The target, a UspA domain-containing protein from Mycobacteriaceae: MGTYVVLVNERPESRAALDWTLNTIAMQPRAEGVTLHVVLGPGTDIPGGPRYVSPALGVEVAERLRSTAIGHEICMETDDPAHKVITLAEEVDADLVVIGLQNRSATLKVFIGSHARDILVDAPCPVVTVKENPRT

The starting minibinder, 63 residues long: MTFEELLKRAEEILKKKGVYINLYDPEKGKYINGDDFDDDPPYPTAYAPSKKKAEKAIKLLEQ

The site is an exposed strand edge with hydrophobic surface on either side. Binder Thr45 and Tyr47, in the third strand, pair backbone to backbone with target Thr129 and Val127. The binder's second helix covers target Tyr4, Leu96 and Pro126, while its loops reach target Trp20, Leu120 and Lys131. All structures and outcomes here come from computed predictions of the interface, not from binding measurements.

The first variant, Tyr47Ile + Ala57Ile + Leu60Arg, has much lower predicted affinity than the start. The pose shifts, and position 47 loses its strand pairing with target Val127. Ile57 still touches target Pro126, but Arg60 trades packing against target Tyr4 and Leu96 for backbone hydrogen bonds to Ala94 and Asp95. Either loss could be responsible.

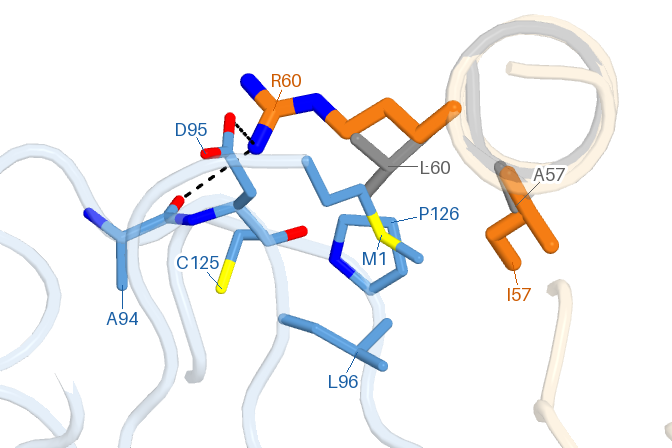
Leu60Arg and Ala57Ile near target Asp95, Leu96 and Pro126, with the old binder overlaid on the new pose, old side chains gray, new ones orange and target residues blue. Each close-up shows one of several predicted models, with close polar atoms joined by dashes; the text goes by what most predictions agree on, which may be fewer bonds.

Glu11Lys + Thr45Val + Lys53Asn + Leu60Ile raises predicted affinity and becomes the working design. Val45, well suited to a strand, keeps the pairing with target Thr129 and adds a backbone hydrogen bond. Ile60 holds target Tyr4 and Leu96 and also meets Asp95. Asn53 gives up a hydrogen bond to target Pro124, and Lys11 stays off the interface. No substitution can be credited alone.

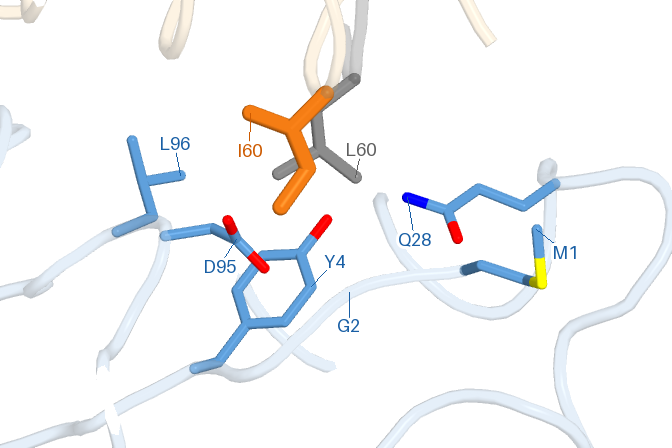
Leu60Ile beside target Tyr4, Asp95 and Leu96.

With Gly18Pro + Asn33His + Asp36Pro, predicted affinity is higher again, and these substitutions join the working design. Pro18 makes a backbone hydrogen bond to target Trp20, and position 36, which only grazed target Arg117, now rests on Leu120. His33 makes no lasting contact. The prolines may stiffen their loops usefully, since binder Lys17 and Phe37 gain contacts with target Met27 and Arg117, respectively.

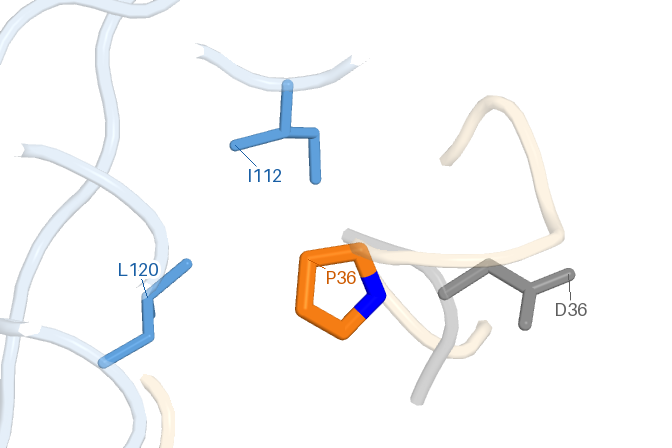
Asp36Pro near target Ile112 and Leu120.

Lys16Tyr + Pro36Gly + Ala46Leu lowers predicted affinity sharply, and no reliable pose emerges. Glycine removes the ring that lay on target Leu120 and probably loosens the loop. Leucine may crowd the paired strands, where Ala46 only brushed target Val127 and Val128.

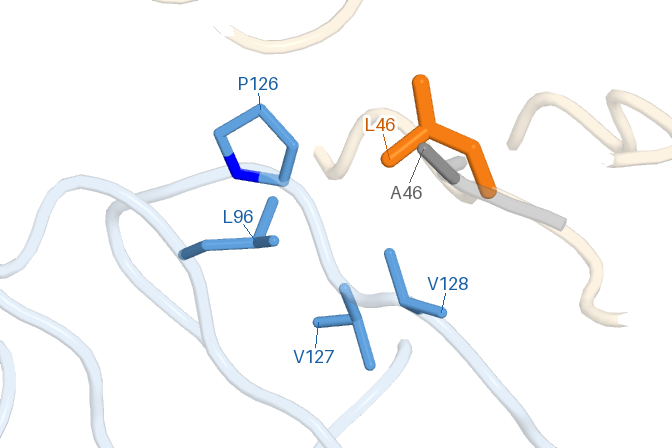
Ala46Leu beside target Val127 and Val128.

Phe37Tyr + Pro44Lys + Val45Thr + Leu61Ile also gives far lower predicted affinity, with the binder's placement uncertain. Phe37 sat among target Ile112, Arg117 and Leu120, while binder Pro44 and Leu61 both touched target Trp20. A new hydroxyl and a new charge plausibly suit these largely nonpolar surfaces poorly.

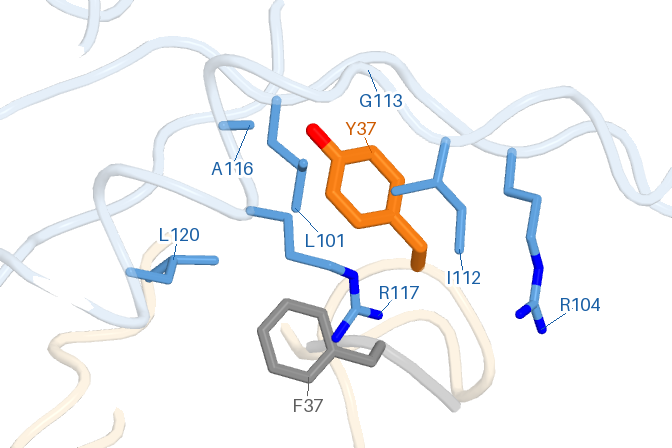
Phe37Tyr among target Ile112, Arg117 and Leu120.

For Val19Ala + Asp40Asn + Tyr43Thr + Lys56Leu, predicted affinity falls steeply and the complex cannot be modelled with confidence. The substitutions remove the charges that paired with target Lys131 and Asp93, and shorten the side chains covering target Trp20 and Leu101. Charge and packing effects cannot be separated here.

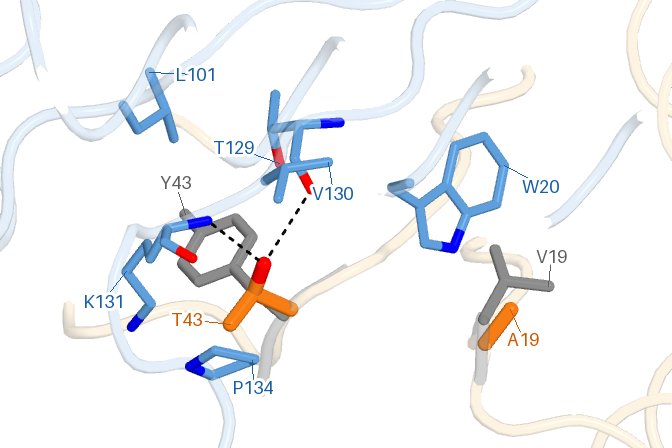
Tyr43Thr and Val19Ala with target Trp20, Leu101 and Lys131.

Val19Ile + Pro49Ala + Ala57Ile has lower predicted affinity. Ile19 adds target Val128 to its contacts and Ile57 adds target Leu96, while position 49 remains uninvolved. However, binder Pro18 loses its hydrogen bond and Tyr43 leaves target Leu101 and Thr129, so extra bulk may be displacing the loops.

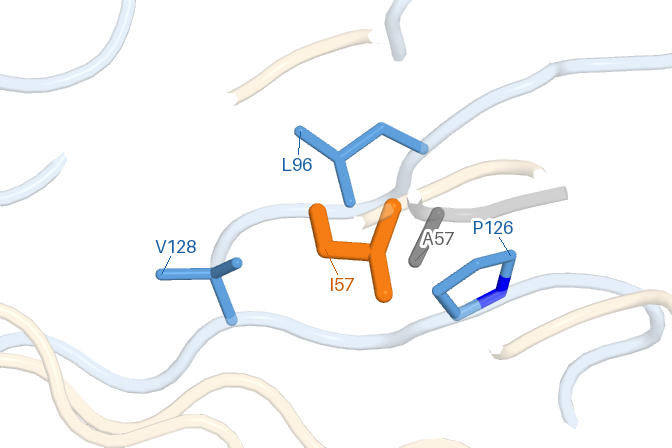
Ala57Ile against target Leu96, Pro126 and Val128.

Tyr20Leu + Ile32Pro + Lys51Leu brings a large drop in predicted affinity. None of these positions steadily touches the target, before or after, yet binder Pro18 and Val19 both let go of target Trp20. Direct contacts do not explain this; a change in the binder's own fold might.

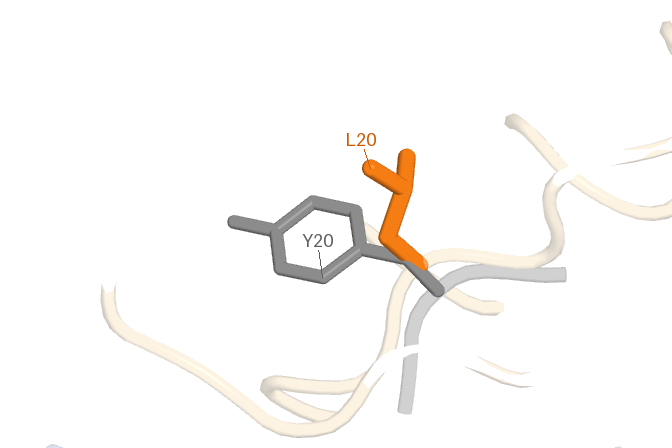
Tyr20Leu, with no target residue close enough to draw.

Predicted affinity for Lys17Glu + Asp39Glu + Asp40Asn + Gln63Leu is much lower, without a dependable pose. Lys17 lay against target Met27, and Asp39 made a backbone hydrogen bond to target Arg104. Neutral Asn40 cannot keep the salt bridge to target Lys131, nor can Leu63 replace glutamine's side-chain hydrogen bonds to target Met1 and Gln28.

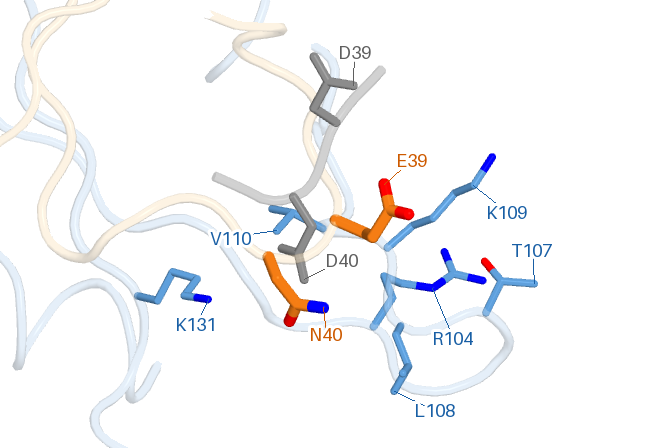
Asp40Asn and Asp39Glu near target Arg104 and Lys131.

Val19Asn + Pro36Val + Asp38Pro + Ala46Val likewise leaves predicted affinity far lower and the pose unresolved. Asparagine puts a polar amide where valine met target Trp20. Removing the proline at 36 and adding one at 38 may also reshape the loop that presents binder Phe37.

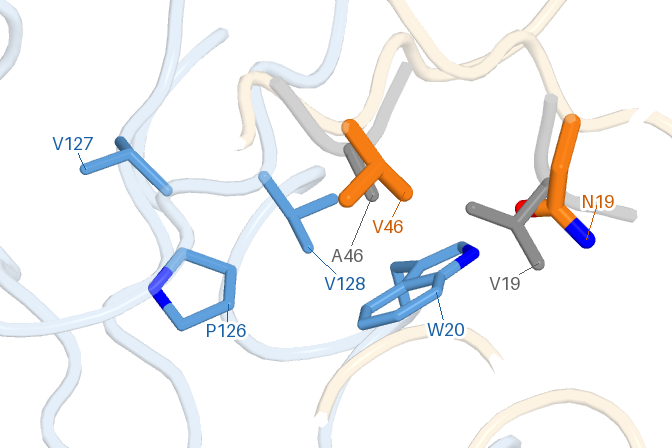
Ala46Val and Val19Asn with target Trp20, Val127 and Val128.

Pro18Phe + Ala46Ile + Tyr47Ile cuts predicted affinity heavily and yields no trustworthy complex. Pro18 was hydrogen-bonded to target Trp20, and Tyr47 lay across target Leu120 and Thr129. Both variants containing Ile47 fare badly, which suggests that the ring matters, although neither isolates it.

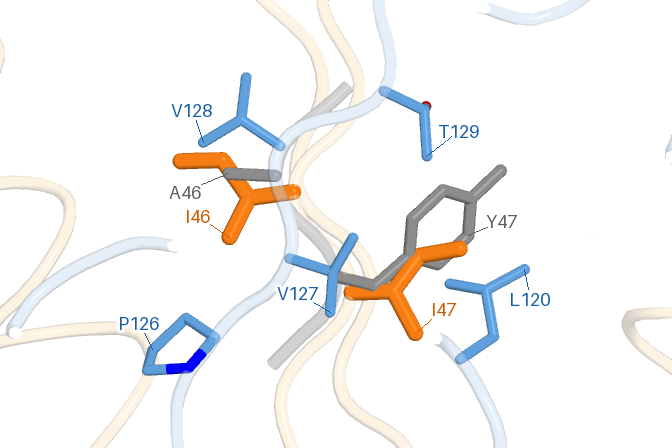
Tyr47Ile and Ala46Ile beside target Leu120, Val127 and Thr129.

With Lys17Asn + Phe37Asp + Ile60Leu, predicted affinity is much lower. Asn17 still reaches target Met27 and Leu60 still covers target Tyr4 and Leu96, but Asp37 abandons target Ile112, Arg117 and Leu120. That lost packing seems the likeliest cause, and the carboxylate finds no compensating salt bridge with the arginine.

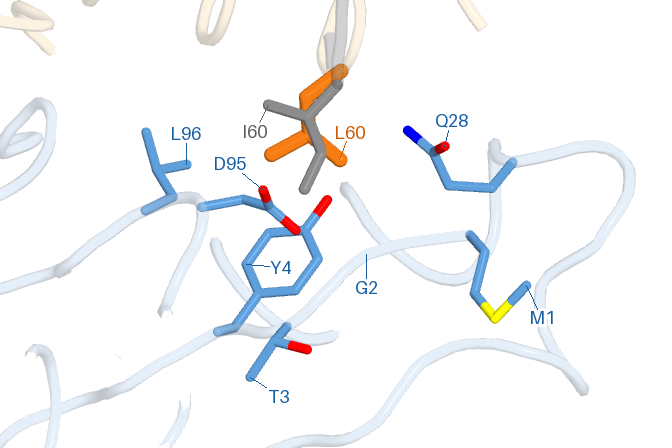
Ile60Leu near target Tyr4, Gln28 and Leu96.

Asp40Trp + Tyr43Asp + Ala46Val lowers predicted affinity. Trp40 exchanges the salt bridge to target Lys131 for packing against Leu108, Lys109 and Val110. Asp43 hydrogen-bonds to the backbone of target Lys131 but leaves Leu101 and Thr129, and Val46 settles on target Val128. The new contacts apparently do not repay those lost.

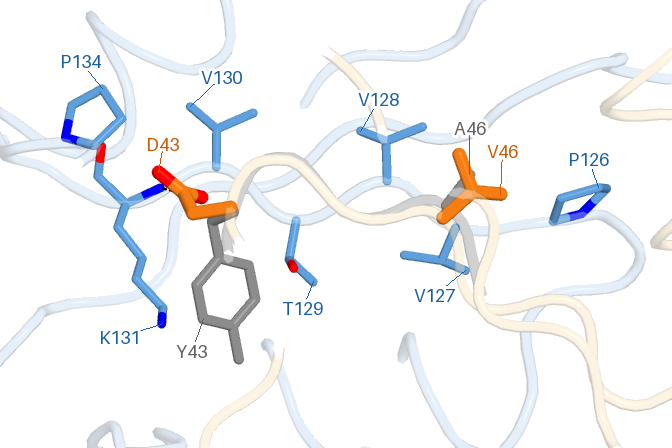
Tyr43Asp and Ala46Val along target Val128, Thr129 and Lys131.

Val19Ile + Tyr20Ile + Asp39Leu + Lys51Leu also comes out lower in predicted affinity. Ile19 stays on target Trp20, and positions 20 and 51 remain off the interface, but Leu39 loses the backbone hydrogen bond to target Arg104. Binder Pro18 and Tyr43 shed the same contacts as in the earlier Ile19 variant, hinting that valine fits better.

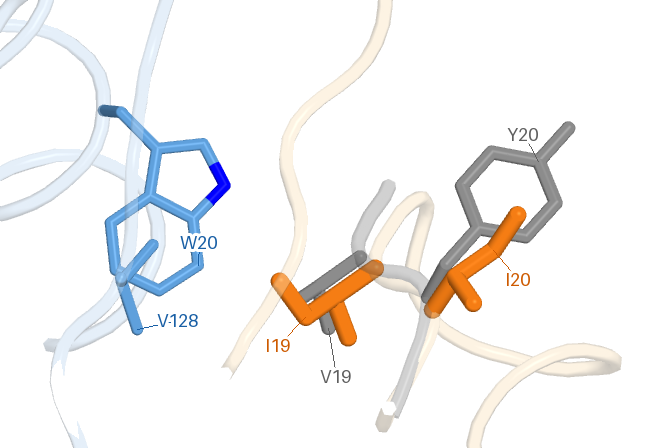
Val19Ile and Tyr20Ile near target Trp20 and Val128.

Val19His + Lys56Glu + Leu61Phe sends predicted affinity far lower, with no convincing placement. Lys56 formed a salt bridge with target Asp93 and lay against Asp95, so glutamate is probably repelled. The other substitutions bring larger rings to target Trp20, where aliphatic side chains sat.

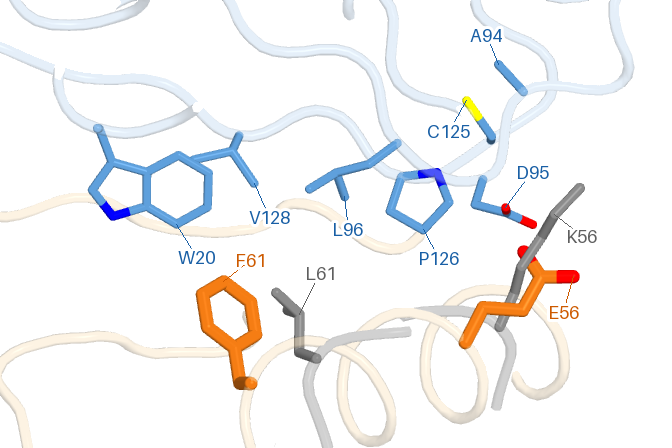
Lys56Glu and Leu61Phe with target Trp20, Asp95 and Leu96.

Pro36Phe + Phe37Trp + Asp38Trp + Ile60Met has much lower predicted affinity. Phe36 and Met60 keep their predecessors' contacts, and Trp38 finds no steady partner. Trp37 retains target Ile112 but loses Arg117 and Leu120, suggesting that this loop cannot seat so much aromatic bulk.

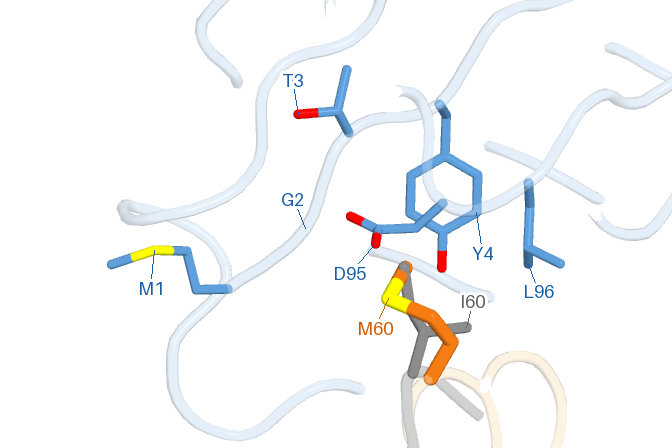
Ile60Met beside target Tyr4, Asp95 and Leu96.

The best design overall carries Glu11Lys + Gly18Pro + Asn33His + Asp36Pro + Thr45Val + Lys53Asn + Leu60Ile. Its predicted affinity is far higher than that of the start, and its interface is modelled with confidence.

Its sequence: MTFEELLKRAKEILKKKPVYINLYDPEKGKYIHGDPFDDDPPYPVAYAPSKKNAEKAIKILEQ

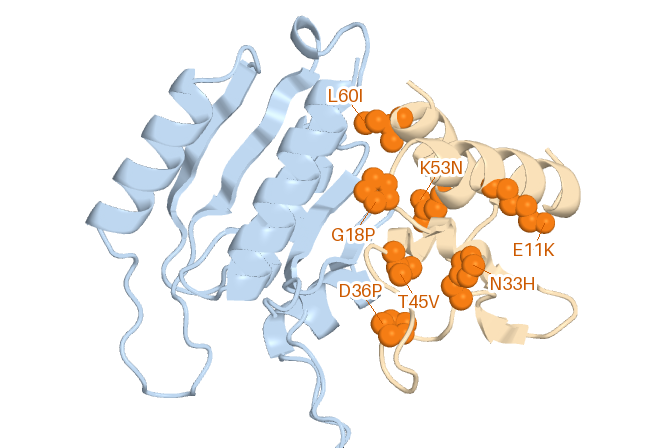
The whole final complex, with the target pale blue, the binder pale orange and side chains that differ from the start as orange spheres.

The predictions favor a binder that pairs with the target's strand edge and covers both flanks, though each residue preference is inferred from grouped substitutions. At the centre, binder Val45 and Tyr47 pair with target Thr129 and Val127, with a small alanine between them. On one flank, binder Pro36 and Phe37 supply nonpolar rings for target Leu120, and Tyr43 covers target Leu101. On the other, target Trp20, Tyr4, Leu96 and Pro126 suit modest aliphatic side chains, namely binder Val19, Pro44, Ala57, Ile60 and Leu61, with Pro18 adding a backbone hydrogen bond.

At the rim, the models favor an acid at binder position 40 for target Lys131, a base at 56 for target Asp93, and an amide at 63 for target Gln28. They disfavor variants that put polar groups on the hydrophobic patches, remove or reverse those charges, enlarge positions 19, 46 or 57, or fill the loop around 37 with bigger aromatics. Even binder positions that make no steady target contact should not be assumed free to change.